Minibinder design against glycine cleavage system H protein 1

The target was glycine cleavage system H protein 1 from Pseudomonas aeruginosa.

Target sequence: MSKLRFTTDHEWLRQDDDGLLTVGITAYAQDALGDVVFVQLPELGEHAAGSEVAVLESVKAASNILMPLDGEVVAINDALPDAPELVNQDPLGEAWFFRFRPADAGAWEKLLDQAAYDRLLNANADA

Starting binder sequence: SWEEFMRRIRRARATVIAILFKLRRAVAEEDKEGLREVIREADELAEEFYELHKRERDPKRLRKIEFILRILKTLRDNAQEELEELERQ

The two are predicted to dock like this:
């Protein structure tokens, strides 16, 4: 199983065998968001890091998924619009959002590893 | 058929989203009438889905029905809580 890396916006990334990165939201993020009623996935093509590429609506809140790194979205999870509940049920597996080709292969190393992400979560809890 | 069931789910989800936006607006505007409307609409769709739940046997379909019902209960409960808060003023 490939190790995950993370953003400070509670997105996970998985490095796939073909050099693509798969993106979803963490278990922490889906728990904080609550029951997801609507998912809008990104358009294929180029997106700048930090741009809003997907939308989640829950009863508690609206949330955006930000493009983690500069790159080209090449695939989206077509199951999610008809099954937004998958975001709550299997956030790290079936509820992947999109796959993209990063513009800079080295950008992966700039993402948070699991230990750094865990520290981020602990810092938020201590506030 | 599965396609017919999913059309019902998509329609319900569109209604749920409309109710959600009404709730958000009514909370922001402290709109008691809007909150009452949210409760009525959530209850109406929930009644439809309770009836569907009674007839359904397929576990996959039941899970989708139950998810819609859970969301409607949350929307209704949130609207009711906000309405009660406003009425205490």
């Amino acid at each position: 199983m490939s190790k995950l890396r993370f953003t400070t916006d509670h997105e996970w990334l998985r490095q796939d065998d073909d050099g693509l990165l798969t993106v979803g939201i963490t278990a922490y993020a889906q728990d904080a968001l609550g029951d997801v009623v609507f998912v809008q996935l990104p358009e294929l093509g180029e997106h700048a890091a930090g741009s809003e590429v997907a939308v989640l609506e829950s009863v508690k809140a609206a949330s955006n998924i930000l493009m983690p790194l500069d790159g080209e979205v090449v695939a989206i999870n077509d199951a999610l619009p008809d099954a937004p509940e998958l975001v709550n049920q299997d956030p790290l597996g079936e509820a992947w959002f999109f796959r993209f080709r990063p513009a800079d292969a080295g950008a992966w190393e700039k993402l948070l590893d699991q230990a750094a992400y865990d520290r981020l979560l602990n810092a938020n809890a201590d506030a | 058929s599965w396609e017919e069931f999913m059309r019902r789910i998509r329609r319900a989800r569109a209604t749920v989203i409309a109710i959600l936006f009404k709730l958000r607006r009514a909370v922001a505007e402290e709109d008691k009438e809007g909150l009452r409307e949210v409760i009525r609409e959530a209850d109406e769709l929930a009644e439809e889905f309770y009836e569907l739940h009674k007839r359904e046997r397929d576990p996959k379909r039941l899970r989708k029905i139950e998810f819609i019902l859970r969301i409607l209960k949350t929307l209704r409960d949130n609207a009711q809580e906000e309405l009660e808060e406003l009425e205490r003023q």

All structures and binding outcomes here are computed predictions, and none was checked by experiment.

Round 1 made the edit L20E in the binder's first helix, and the predicted effect was strongly negative. Leu20 had rested against Val59, in a loop of the target, and with glutamate there the binder could not be placed with confidence. A charged group probably fits poorly against this nonpolar spot, especially on a target rich in acidic residues. The starting design remained the best design so far.

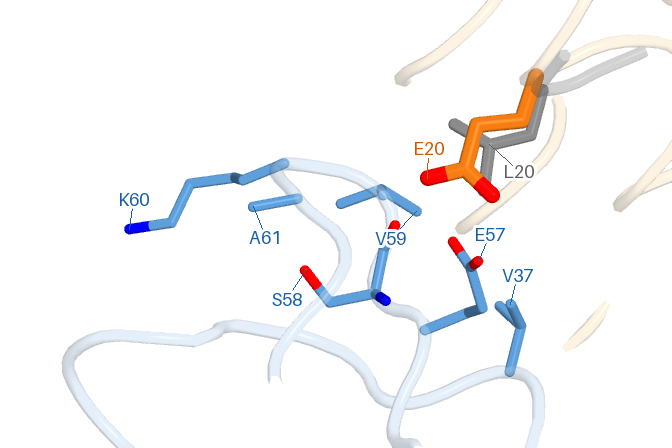
L20E near target Val37 and Glu57 through Ala61, with the old side chain in gray, the new one in orange and target residues in blue. Throughout, dashed lines are the polar contacts of just the one model drawn; the text goes by what most predictions agree on, which may be fewer bonds.

M6H, in round 2, was predicted to impair binding and was not kept. Met6, early in the first helix, had lain against the target's Asp82, whereas histidine made no lasting contact. Binder Arg10 also lost its salt bridge to Asp82, and binder Arg13 its hydrogen bond to the backbone of target Pro81. The flexible methionine may have helped seat this end of the helix.

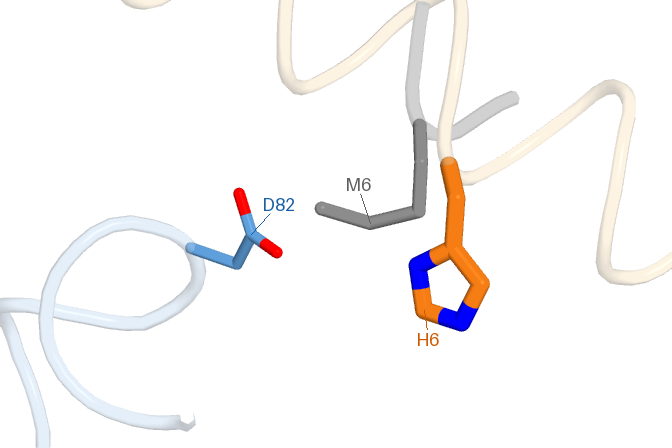
M6H beside target Asp82.

Round 3 tried F21Y, with essentially no predicted effect. The binder's Phe21 had only grazed Glu57, on a target strand, while tyrosine lay against it and formed a hydrogen bond. That bond may have gained little because an exposed carboxylate is already well served by water. Phe21 stayed.

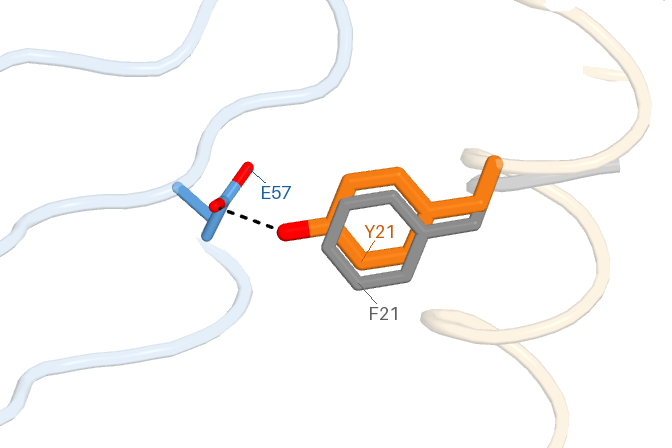
F21Y beside target Glu57.

In round 4, K64H was expected to reduce affinity sharply. From the binder's third helix, Lys64 had formed a salt bridge with target Glu85 and a hydrogen bond to the backbone of target Asp82. Histidine hardly reached either. Being shorter and mostly uncharged, it was probably a poor substitute for lysine at this acidic helix, and the edit was dropped.

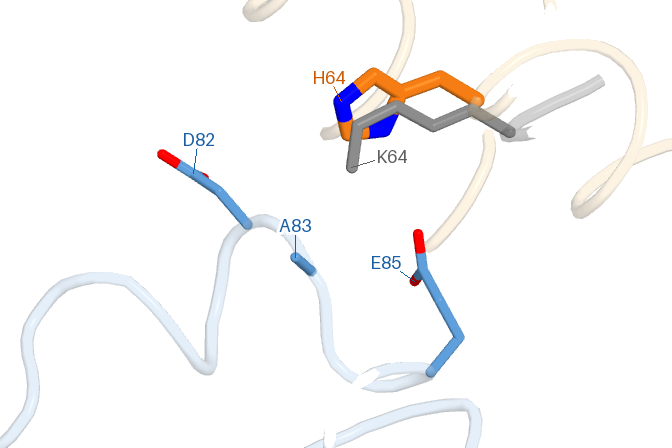
K64H with target Asp82, Ala83 and Glu85.

R24F followed in round 5 and left predicted binding about the same. The binder's Arg24 had made a salt bridge with target Glu57 and a hydrogen bond to the backbone of target Ser58. Phenylalanine instead leaned on target Lys60, and binder Leu20's partner, target Val59, gained a contact with binder Ile71. The new packing may have offset the lost polar bonds, but the edit was not carried forward.

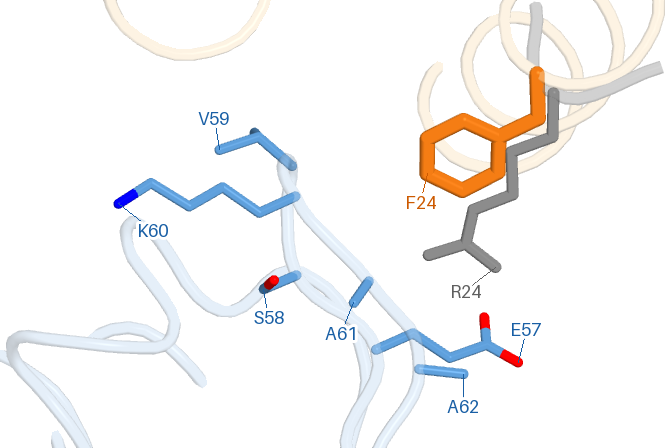
R24F with target Glu57 through Ala62.

Round 6 tested M6K, and the predicted effect was negative. Although its charge might seem to suit the target's Asp82, lysine formed no stable contact to replace that of methionine. As with M6H, binder Arg13 lost its bond to the backbone of target Pro81. Met6 was retained.

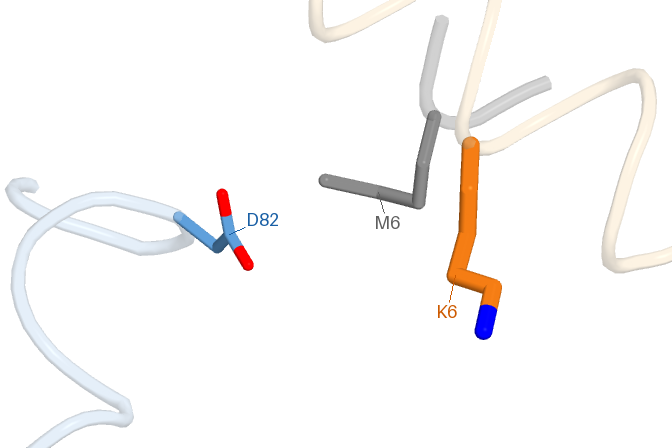
M6K beside target Asp82.

Round 7 combined R10H/R70A, which was predicted to impair binding severely. In the first helix, His10 still touched and hydrogen-bonded to target Asp82, but the arginine's salt bridge was gone. In the third helix, Ala70 had no steady partner, where arginine had paired with the target's loop residue Asp35. Binder Met6 and Arg13 also stopped packing against Asp82. Lost charge pairing is a plausible cause, though the cost cannot be divided between the edits, and neither was kept.

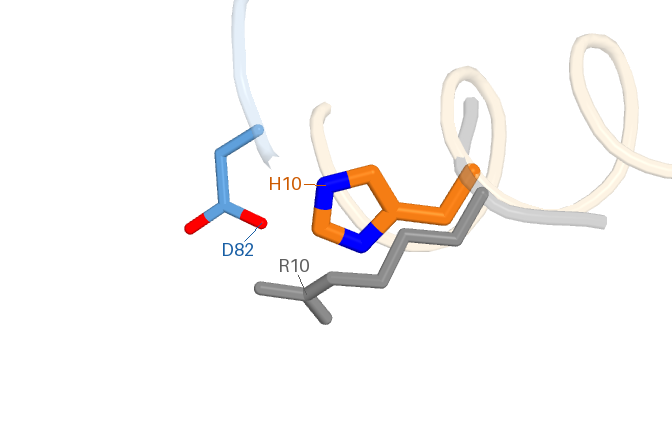
R10H beside target Asp82.

For R13W/F67K, in round 8, the predicted effect was strongly negative. Trp13 kept the arginine's packing on target Val37 and Pro84 but lost its polar bonds to target Pro81 and Asp82. In the third helix, Phe67 had covered target Asp35, Val36 and Glu85; lysine made a salt bridge with Asp35 and still touched Glu85, but left Val36. Binder Met6, Lys64 and Thr74 lost contacts too, suggesting a wider disturbance that could have come from either edit. Both were discarded.

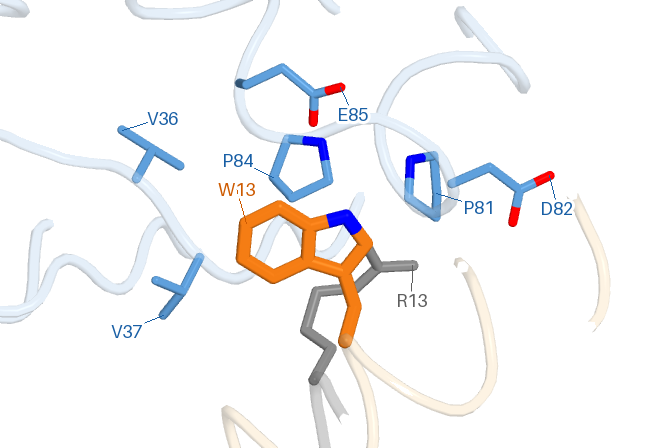
R13W with target Val36, Val37, Pro81, Asp82, Pro84 and Glu85.

Round 9 made R13Q, which was predicted to improve binding. Glutamine gave up the arginine's packing, its salt bridge with target Asp82 and its bond to target Pro81, and instead hydrogen-bonded to the Asp82 backbone. Binder Ile17 gained contact with target Val37. The contacts alone do not explain the gain, although a smaller polar side chain may have let the helix settle more comfortably. This became the best design so far.

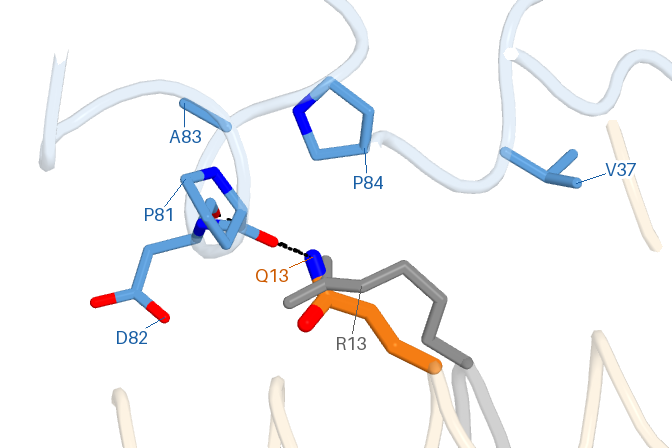
R13Q with target Val37 and Pro81 through Pro84.

In round 10, F67M was expected to reduce affinity relative to the R13Q design. Methionine kept the phenylalanine's contact with target Glu85 but no longer covered target Asp35 or Val36. The edit was not adopted.

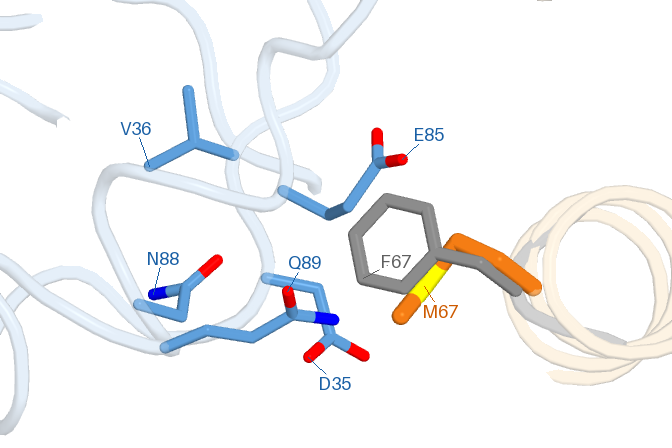
F67M with target Asp35, Val36, Glu85, Asn88 and Gln89.

F67I, in round 11, had a roughly neutral predicted effect, and Phe67 stayed. Like methionine, isoleucine touched only target Glu85. Losing the ring's other contacts therefore cannot by itself explain the previous result, and the contacts do not show why the two replacements differed.

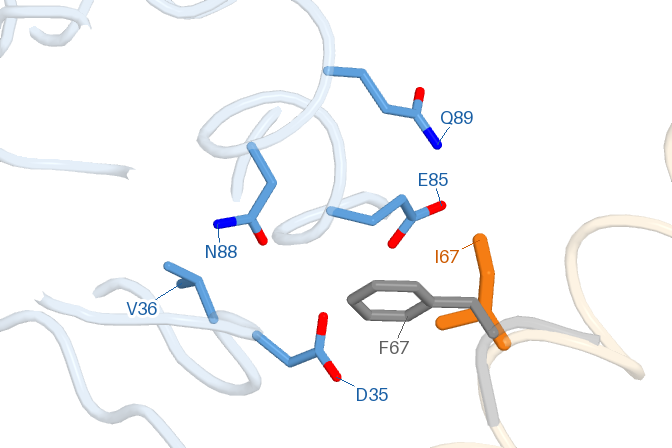
F67I with target Asp35, Val36, Glu85, Asn88 and Gln89.

Round 12 introduced I17L, and the predicted effect was positive. In the middle of the binder's first helix, Ile17 had packed against target Val37 and Phe38, while leucine lay against target Phe38 and Glu57. Leucine branches farther from the backbone and favors helices, so it may have fitted these strand residues better while steadying its own helix. The best design so far now carried R13Q/I17L.

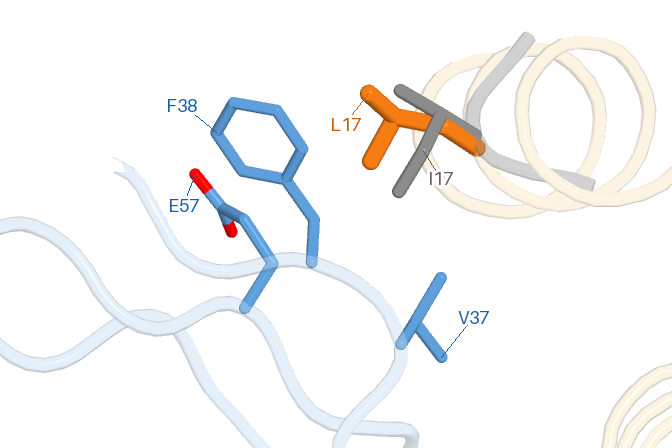
I17L with target Val37, Phe38 and Glu57.

With F21L in round 13, predicted binding was about unchanged. The binder's Phe21 by now rested on target Glu57, and leucine made no consistent contact. Together with the F21Y result, this suggested that the contact contributed little. The edit was set aside.

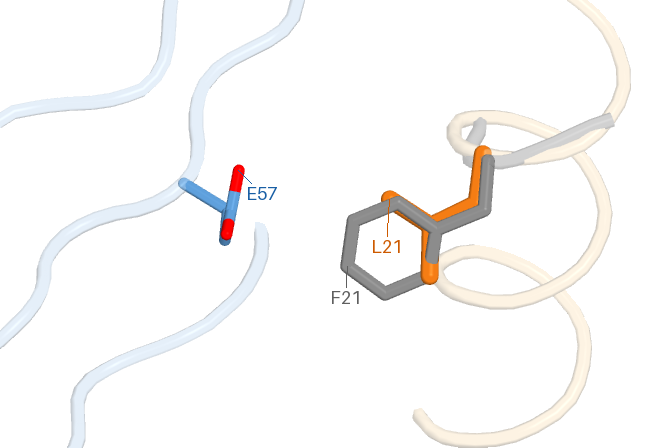
F21L beside target Glu57.

Round 14 paired F67Y/I71L in the third helix and was expected to enhance affinity. Phe67 had been touching target Asp35 and Glu85. Tyrosine kept the Glu85 contact and hydrogen-bonded to target Asn88 and the backbone of target Val36. Leu71 retained the isoleucine's contact with target Val37 and also reached Asp35, against which binder Arg70 now packed as well. A hydroxyl linking two parts of the target and broader packing could both have helped, but neither edit was tested alone. Both joined the best design so far.

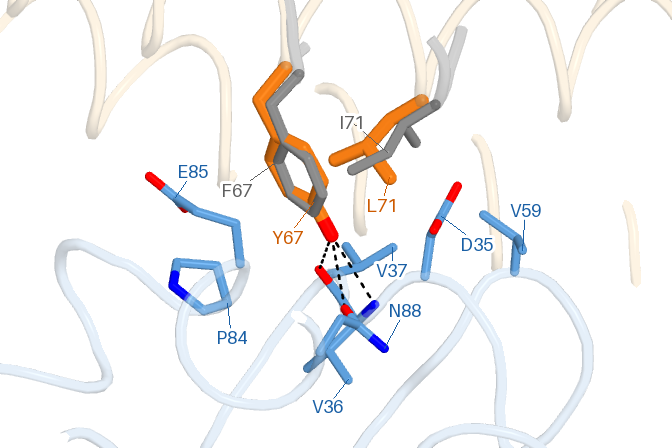
F67Y/I71L with target Asp35, Val36, Val37, Val59, Pro84, Glu85 and Asn88.

In round 15, M6F/F21Y was predicted to impair binding and was not kept. Phe6 lost the methionine's contact with target Asp82, Tyr21 added a hydrogen bond to its packing on target Glu57, and binder Gln13 lost its bond to the Asp82 backbone. Earlier rounds point toward position 6, since other replacements there were unfavorable and F21Y alone was neutral, but those were made in a different background.

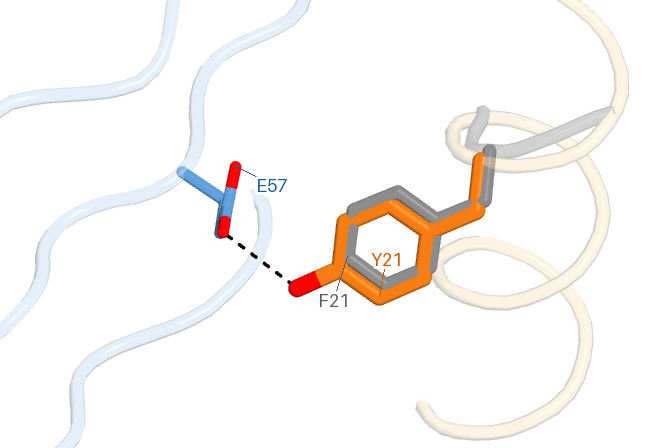
F21Y beside target Glu57.

Round 16 tried F21D, for which the predicted effect was negative. Aspartate made no steady contact where phenylalanine had met target Glu57. Binder Gln13 again lost its backbone bond, and binder Leu20 came away from target Val37. Because leucine had been tolerated without touching Glu57, repulsion between the acids is a likelier cause than lost packing. Phe21 remained.

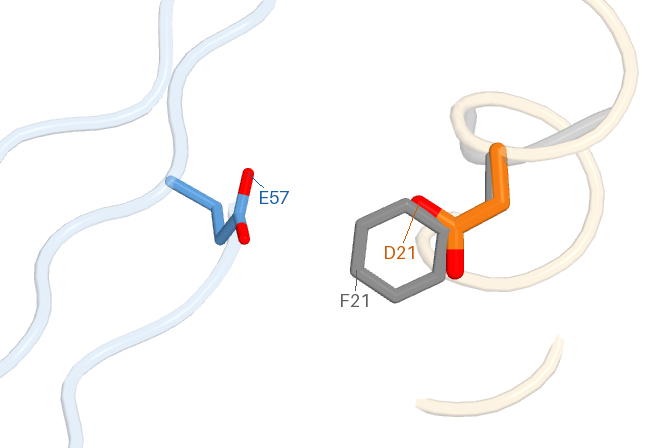
F21D beside target Glu57.

L75N, in round 17, was expected to reduce affinity greatly and was dropped. Both leucine and asparagine only brushed target Val59, so direct contacts do not account for the result, though binder Gln13 lost its bond to target Asp82. Leu75 may support the packing of the binder's own helices, a role poorly suited to a polar residue with low helix propensity.

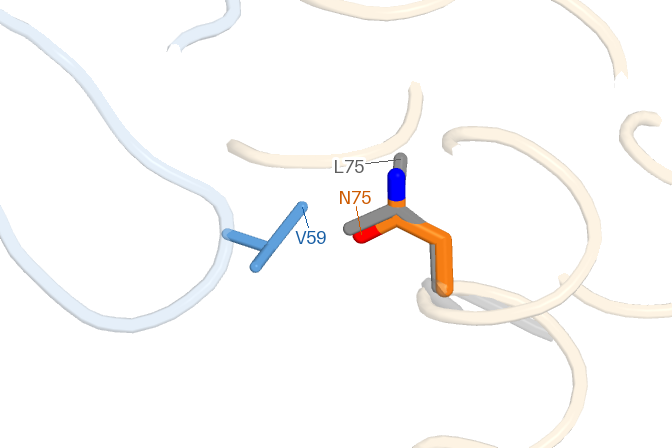
L75N beside target Val59.

The best design overall came from round 14 and carried R13Q/I17L/F67Y/I71L. Its interface was modelled with confidence, and it was predicted to bind far better than the starting design.

Final binder sequence: SWEEFMRRIRRAQATVLAILFKLRRAVAEEDKEGLREVIREADELAEEFYELHKRERDPKRLRKIEYILRLLKTLRDNAQEELEELERQ

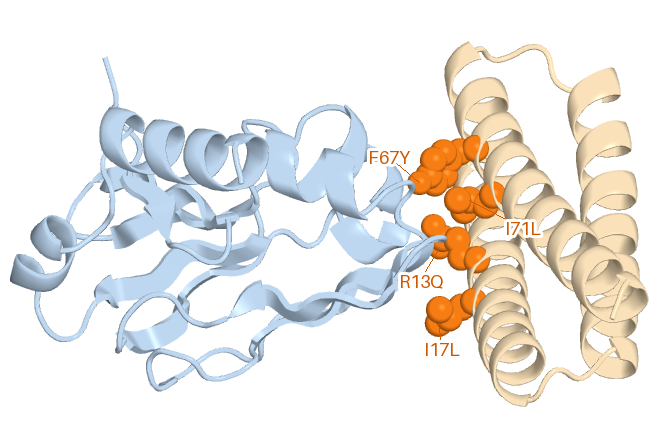
The whole final complex, with the target in pale blue, the binder in pale orange and side chains that differ from the start as orange spheres.

The predictions favored a nonpolar center, with binder Val16, Leu17, Leu20 and Leu71 covering the target's Val37 and Phe38, and binder Thr74 meeting target Val59. Around it, they favored long, positively charged side chains facing target acids: Lys64 at Glu85 and, on the evidence of a paired edit, Arg10 at Asp82 and Arg70 at Asp35. Binder position 13 did better with glutamine bonded to the target backbone than with arginine. Tyrosine at binder position 67, reaching target Val36 and Asn88, was favored in combination with Leu71.

Binder positions 21 and 24 were more forgiving, with tyrosine or leucine tolerated at 21 and phenylalanine at 24. The predictions argued against acids at binder positions 20 and 21, histidine at 64, asparagine in place of Leu75, and the tested replacements of Met6.